Interviewer: The target is a carrier domain-containing protein from Morganellaceae.

Its sequence is: MKDLETIAKEIREFIENNISVFDDEIELLDDTNIFTSGLVNSLFAMRLLCFIEEKCAVTIPDEYIERENFVSINAMLELINKIRG

The starting nanobody is: EVQLLESGGGEVQPGGSLRLSCAASGFTFSSSNMFWYRQAPGKQREWVSTILEDGFKARASSVKGRFTISRDNAKNTLYLQMSSLRAEDTAVYYCAKPVDNNSYWNYPLYWGQGTLVTVKP

Here is the predicted structure of the unmutated complex.
Amino acid sequence: MKDLETIAKEIREFIENNISVFDDEIELLDDTNIFTSGLVNSLFAMRLLCFIEEKCAVTIPDEYIERENFVSINAMLELINKIRG
Amino acid sequence: EVQLLESGGGEVQPGGSLRLSCAASGFTFSSSNMFWYRQAPGKQREWVSTILEDGFKARASSVKGRFTISRDNAKNTLYLQMSSLRAEDTAVYYCAKPVDNNSYWNYPLYWGQGTLVTVKP
């Protein structure tokens, strides 16, 4: 089971590889809201869902499939913690 | 005018299968992300599955391994193959598309009129 520091690095790399704007002034911090900042489009959440399920070998319960759980790296780490216990 | 027309609903026994179709017109189908949603009696409408224009697919955990979304761009048709059906799958199923491919949680979607799936207890 991967530690959260490794998972955060993988999520960060995934987001960085999918940035939809060409603007190096936008900074991706662990608490940056990736949707309202314009870094990615709102459907990117579906790609994050599948990415997390594959990388963490989990199935995200439907009650956790909501915007708040995917808006930032920190939010996704909290989500993974909830799922893993 | 965007039009989405679902078909293929009906009554089925538990464990059975159905294939839903959604005939689309009034927009460039191959360039649009497409969704299936469902609404059980007394419940809020809930997401079932998504297929993006590039073929990427996602689904709700409640239907994982049982439902498969697909599209035929030549026929302007979206599909939902449903198998291992359960009583909890009973709902009106809706085809949907975003007004803008960049909006998901913004909820401005075009909706079909729905097709009823009833799984007998």
């Amino acid at each position: 089971m991967k530690d959260l520091e490794t998972i955060a690095k993988e999520i960060r790399e995934f987001i960085e590889n999918n940035i939809s704007v060409f603007d190096d002034e936008i900074e991706l911090l662990d608490d940056t809201n990736i949707f309202t900042s314009g870094l990615v489009n709102s459907l990117f959440a579906m790609r994050l869902l599948c990415f997390i399920e594959e990388k963490c070998a989990v199935t995200i319960p439907d009650e956790y499939i909501e915007r708040e759980n995917f808006v930032s790296i920190n939010a996704m780490l909290e989500l993974i913690n909830k799922i893993r216990g | 005018e965007v039009q989405l027309l679902e078909s293929g609903g009906g009554e089925v026994q538990p464990g059975g299968s159905l294939r839903l179709s959604c005939a689309a017109s009034g927009f460039t189908f191959s360039s649009s992300n497409m969704f299936w949603y469902r609404q059980a009696p007394g419940k809020q409408r809930e997401w079932v599955s998504t297929i993006l224009e590039d073929g990427f697919k996602a689904r709700a955990s409640s239907v994982k391994g049982r439902f498969t979304i697909s599209r035929d761009n030549a026929k302007n048709t979206l599909y939902l193959q449903m198998s291992s059906l359960r009583a909890e799958d009973t709902a009106v199923y809706y085809c949907a598309k975003p007004v803008d491919n960049n909006s998901y949680w913004n909820y401005p979607l075009y909706w079909g009129q729905g097709t009823l799936v009833t799984v007998k207890p």

All structures and outcomes here come from computation, not from experiment.

Numbering each chain sequentially, what does W105L in the binder's CDR3 do?

Designer: It is predicted to be damaging. The tryptophan rests against the target's A45, E66 and R67 and makes a backbone hydrogen bond to R67. With leucine, the model cannot place the binder reliably, which suggests that this patch needs the broad indole ring.

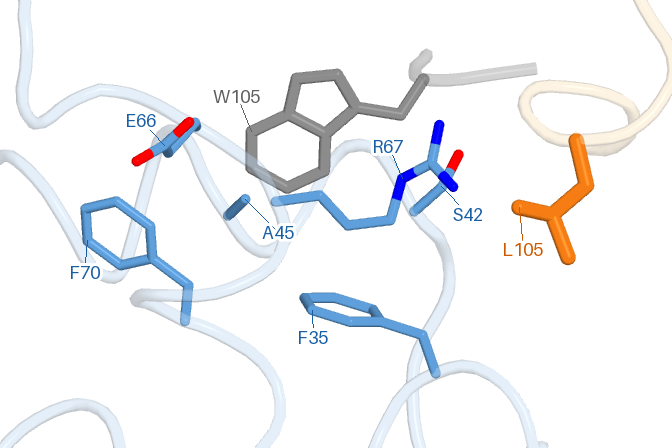
W105L laid onto the earlier pose, with the old side chain gray, the new one orange, and target residues including A45, E66 and R67 blue. In every panel, a dashed line is a polar contact in that particular model; the text goes by what most predictions agree on, which may be fewer bonds.

Interviewer: What about T50W, in CDR2?

Designer: Predicted affinity decreases. The threonine only grazes the target's M46, and the mutant has no dependable pose. There may be too little room there for tryptophan.

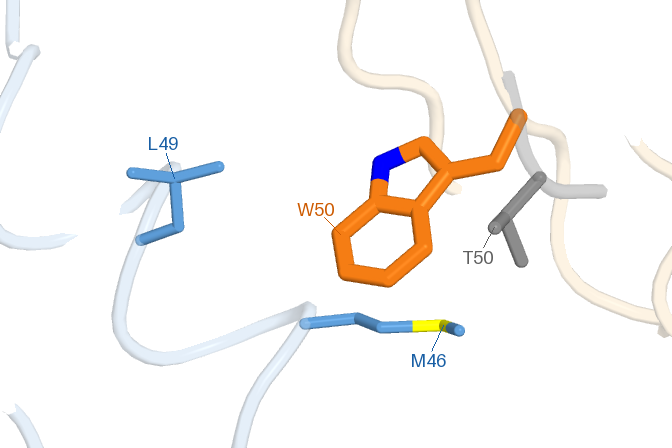
T50W beside the target's M46 and L49.

Interviewer: How does W105F fare?

Designer: It underperforms the starting design in silico. Phenylalanine keeps an aromatic ring to offer the target's A45, E66 and R67, yet the binder's placement becomes uncertain. Since both smaller replacements lose ground, tryptophan's size and shape probably matter.

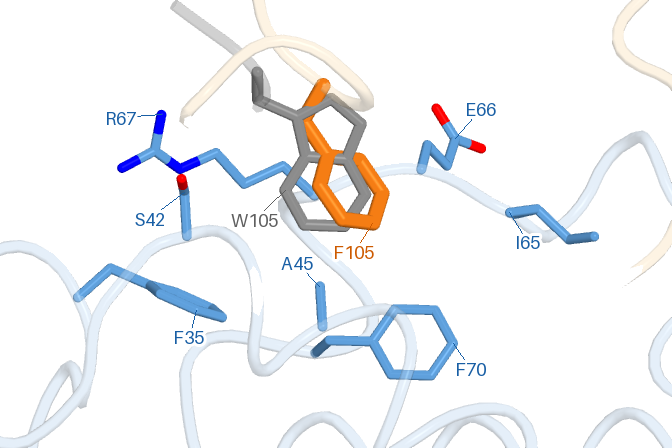
W105F among target residues including A45, E66, R67 and F70.

Interviewer: And D54P+R59H, both in CDR2?

Designer: That mutant is less likely to bind, by the model. The binder's D54 forms a salt bridge with the target's R47, and its R59 forms another with the target's E53. Proline is uncharged and histidine mostly neutral, and no clear pose emerges. Lost charge pairing is a plausible cause, though neither mutation can be blamed individually.

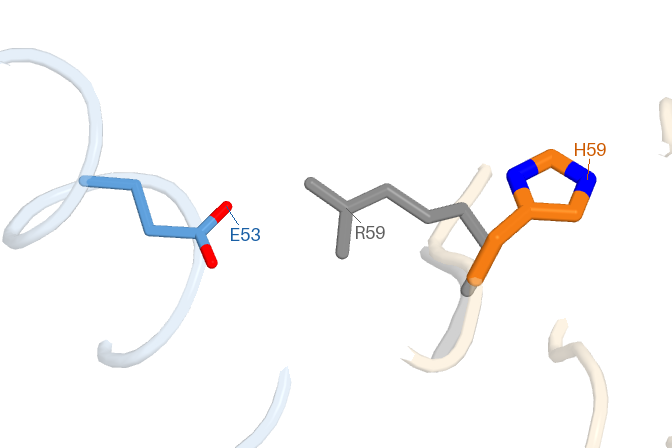
R59H laid onto the earlier pose, near the target's E53.

Interviewer: What happens with Y107D, in CDR3?

Designer: It is predicted to be advantageous and becomes the running best. Neither the tyrosine nor the aspartate holds a steady contact with the target at this stage, so the contacts don't explain the gain. A negative charge may suit the neighborhood of the target's R67.

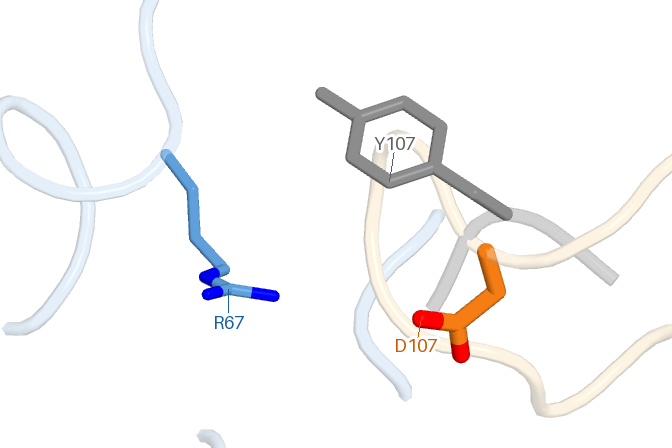
Y107D with the target's R67.

Interviewer: With Y107D carried forward, what does N33R do in CDR1?

Designer: Predicted affinity decreases sharply. In the running best, the asparagine just brushes the target's L43. With arginine the model finds no convincing arrangement, perhaps because a long, charged side chain fits poorly beside that hydrophobic leucine.

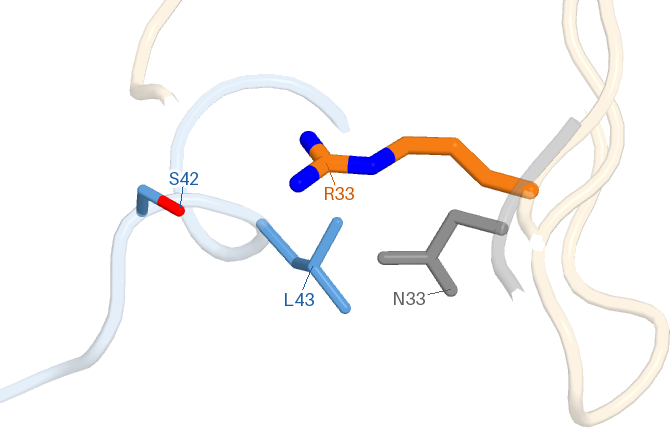
N33R next to the target's S42 and L43.

Interviewer: How about F56M, in CDR2?

Designer: It underperforms in silico. The phenylalanine lies against M46, R47 and C50 on a target helix, whereas the mutant's position is unresolved. Methionine is hydrophobic too, but its flexible chain may be a poor substitute for a flat, rigid ring.

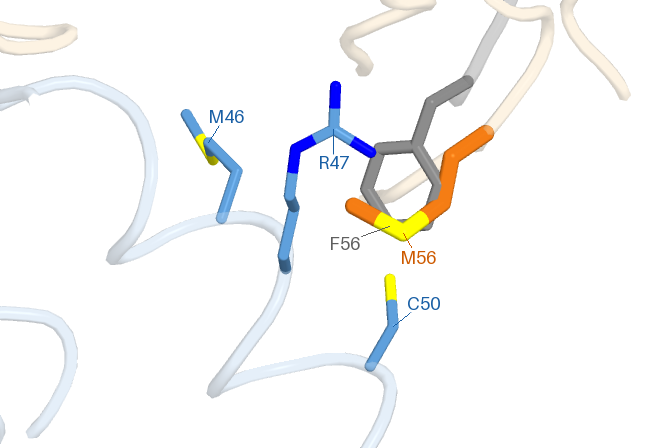
F56M with the target's M46, R47 and C50.

Interviewer: What does Y104G do in CDR3?

Designer: Predicted affinity increases, so it joins Y107D in the running best. By this point the tyrosine only skims the target's S42 and R67, and glycine lightly touches S42, L43 and M46. The new packing appears elsewhere: the binder's F35 meets the target's M46, and the binder's W47 meets the target's L49. Removing the ring may let the binder settle closer, although its E46 also comes near the target's like-charged D62.

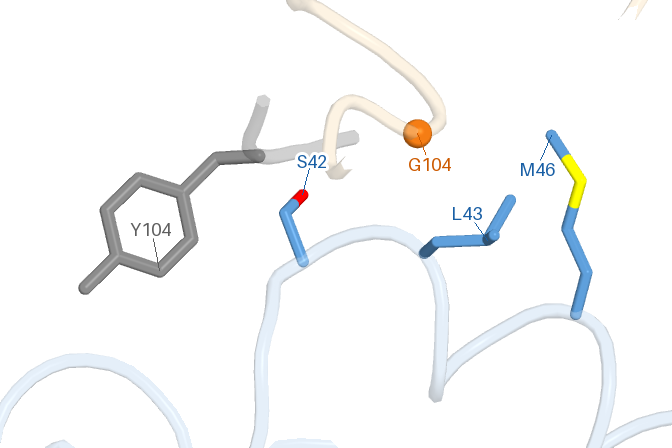
Y104G with the old binder laid onto the new pose, by the target's S42, L43 and M46.

Interviewer: On that background, what about F56L?

Designer: It is predicted to be severely damaging. The phenylalanine now sits against the target's R47 and C50, and leucine yields no trustworthy pose. As with methionine, hydrophobicity alone seems insufficient.

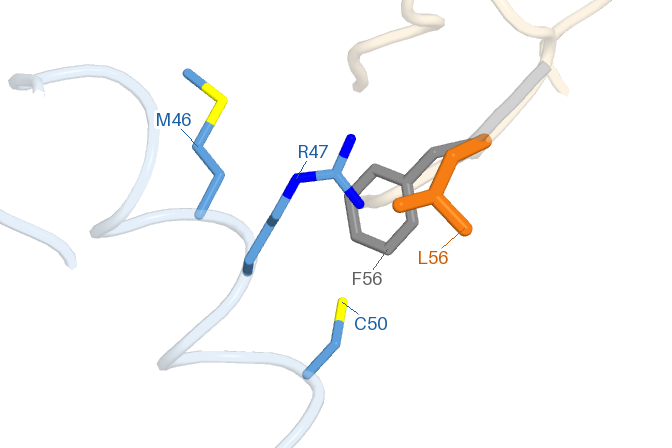
F56L laid onto the earlier pose, near the target's M46, R47 and C50.

Interviewer: And F56S?

Designer: The mutant is far less likely to bind, by the model, and has no well-defined placement. Small, polar serine presumably cannot cover the target's R47 and C50 as the ring does.

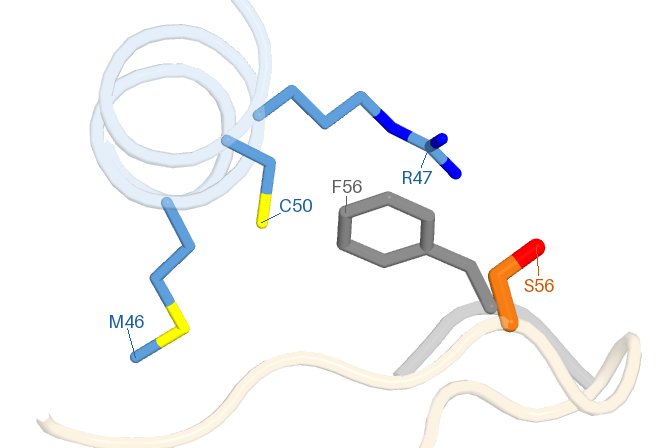
F56S laid onto the earlier pose, beside the target's M46, R47 and C50.

Interviewer: What comes of F56Y+N102H, spanning CDR2 and CDR3?

Designer: It underperforms by a wide margin in silico. Tyrosine keeps the contact with the target's R47 but loses C50. Histidine still leans on the target's N41 and keeps the backbone hydrogen bond with L43, but lacks the asparagine's hydrogen bond to N41. The binder's S61 also trades its backbone hydrogen bond to the target's D62 for a hydrogen bond to E53. Both mutated positions lose a contact, so either could be responsible.

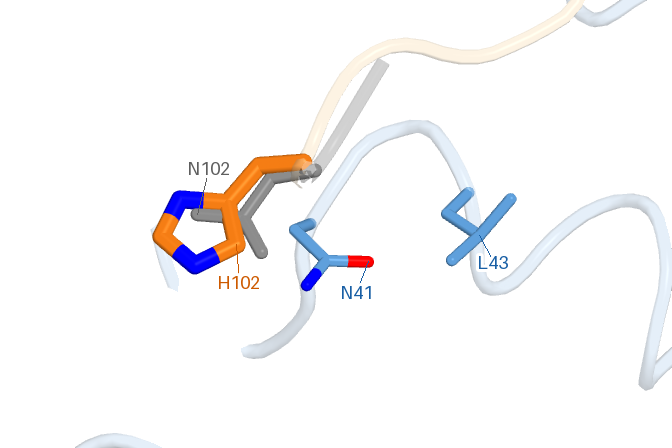
N102H with the target's N41 and L43.

Interviewer: How does L52I, in CDR2, compare?

Designer: Predicted affinity decreases. Both isomers pack against the target's L43, but the binder's S61 again gives up its backbone hydrogen bond to the target's D62 and gains a bond to E53. Branching nearer the backbone may nudge the binder enough to disturb that framework contact.

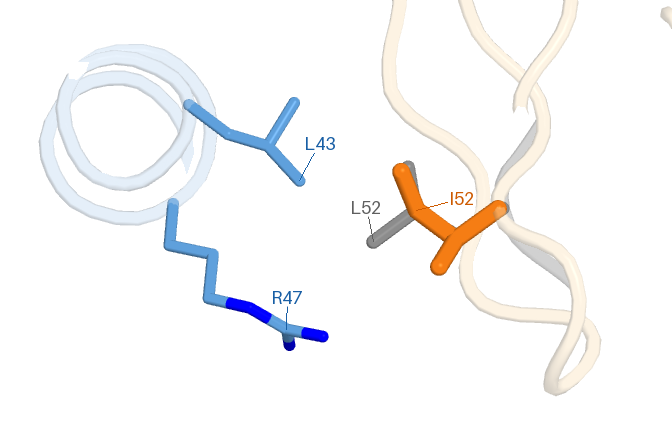
L52I near the target's L43 and R47.

Interviewer: What about K57L+S103R, in CDR2 and CDR3?

Designer: The pair outperforms the running best in silico, and both mutations are carried forward. Position 57 makes only glancing contact with the target's C50, as lysine or as leucine. At 103, serine brushes the target's L43, and arginine brushes S42 as well. Such faint contacts don't account for the gain, and neither mutation can take the credit alone.

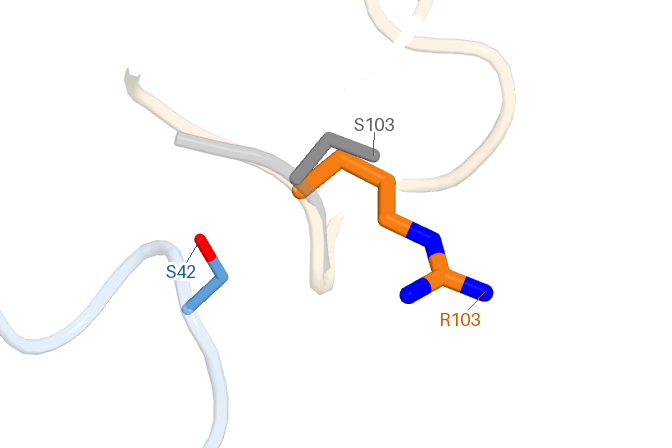
S103R beside the target's S42.

Interviewer: From there, what does G104I do?

Designer: It is predicted to be strongly damaging. Glycine lies just within reach of the target's S42, L43 and M46, and isoleucine leaves the model without a reliable pose. Tyrosine allows a pose in earlier designs, so bulk may not be the whole explanation. Isoleucine's branching could restrict the loop's backbone as well as crowd the site.

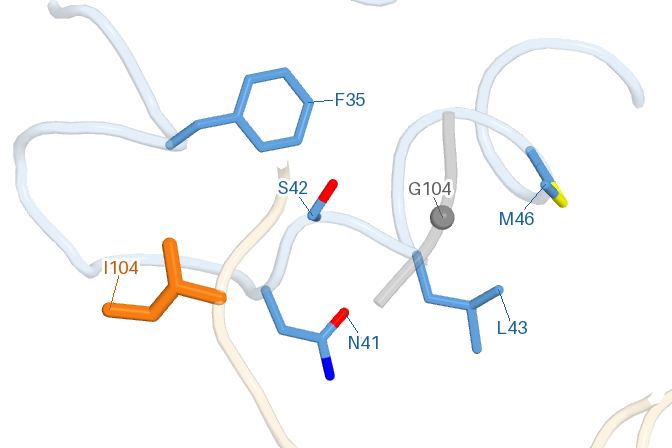
G104I laid onto the earlier pose, among target residues including S42, L43 and M46.

Interviewer: And N33A+G104I?

Designer: This mutant is much less likely to bind, by the model. It shortens the binder's N33, which lightly touches the target's L43, while replacing the glycine, and no credible pose results. G104I causes a large predicted loss by itself, so alanine offers no rescue, and its own effect is unknown.

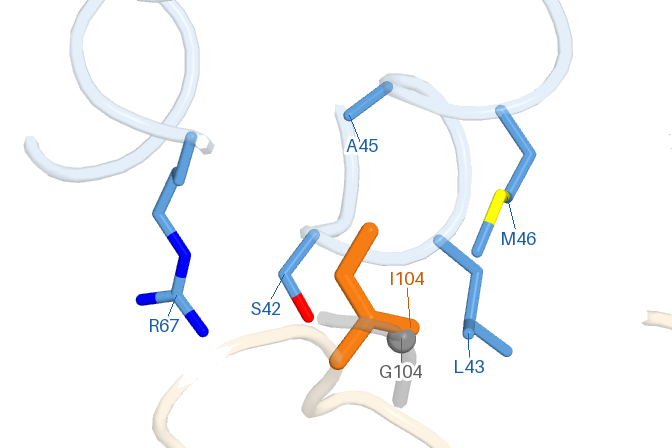
G104I with the target's S42, L43, A45, M46 and R67.

Interviewer: How does L57K+G104I fare?

Designer: Predicted affinity decreases steeply. Lysine returns where leucine grazes the target's C50, and the binder's placement is again uncertain. The large loss occurs with either residue at 57, which points to isoleucine at 104 as the main cause.

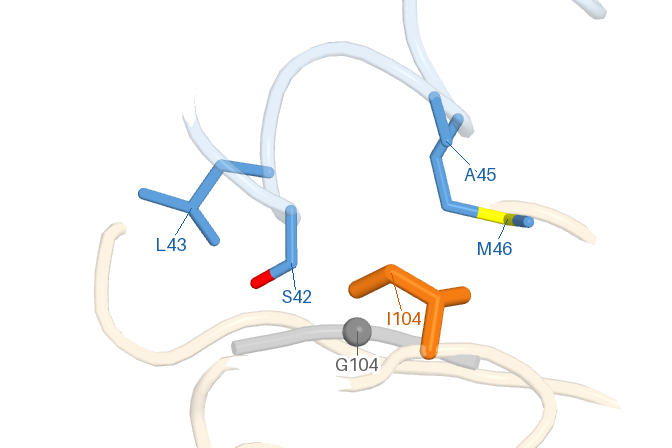
G104I near the target's S42, L43, A45 and M46.

Interviewer: Which design comes out best overall?

Designer: The one carrying K57L+S103R+Y104G+Y107D. It far outperforms the start in silico, with moderate confidence in its predicted interface.

Its sequence is: EVQLLESGGGEVQPGGSLRLSCAASGFTFSSSNMFWYRQAPGKQREWVSTILEDGFLARASSVKGRFTISRDNAKNTLYLQMSSLRAEDTAVYYCAKPVDNNRGWNDPLYWGQGTLVTVKP

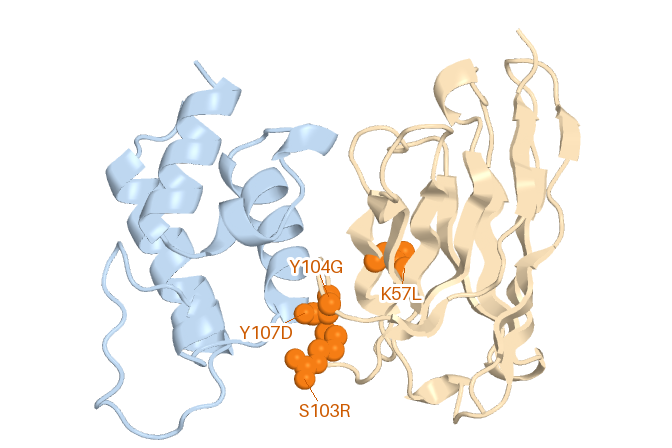
The whole final complex, with the target pale blue, the binder pale orange, and the side chains that differ from the start as orange spheres.

Interviewer: What does this target want from a binder?

Designer: The predictions favor hydrophobic cover for its helices, especially around the target's M46. In the final design, the binder's W105 spans the target's A45, M46, L49, I65, E66 and F70, while its F56 covers M46, R47 and C50. Tryptophan and phenylalanine are preferred at those positions over every replacement tried. The binder's F35, W47, T50 and L52 complete the packing.

Polar partners surround that core in the model. The binder's D54 and R59 pair with the target's R47 and E53. Its D107, though lacking steady contacts when introduced, now forms a salt bridge with the target's R67 and a hydrogen bond to S42. The binder's N102 hydrogen-bonds to the target's N41 and the backbone of S42 and L43, and its framework S61 and S62 bond to the target's D62.

At binder position 104, the predictions favor glycine and weigh heavily against isoleucine. They also disfavor arginine at 33, tryptophan at 50, isoleucine at 52, smaller side chains at 105, nonaromatic ones at 56, and replacing D54 and R59 together with proline and histidine.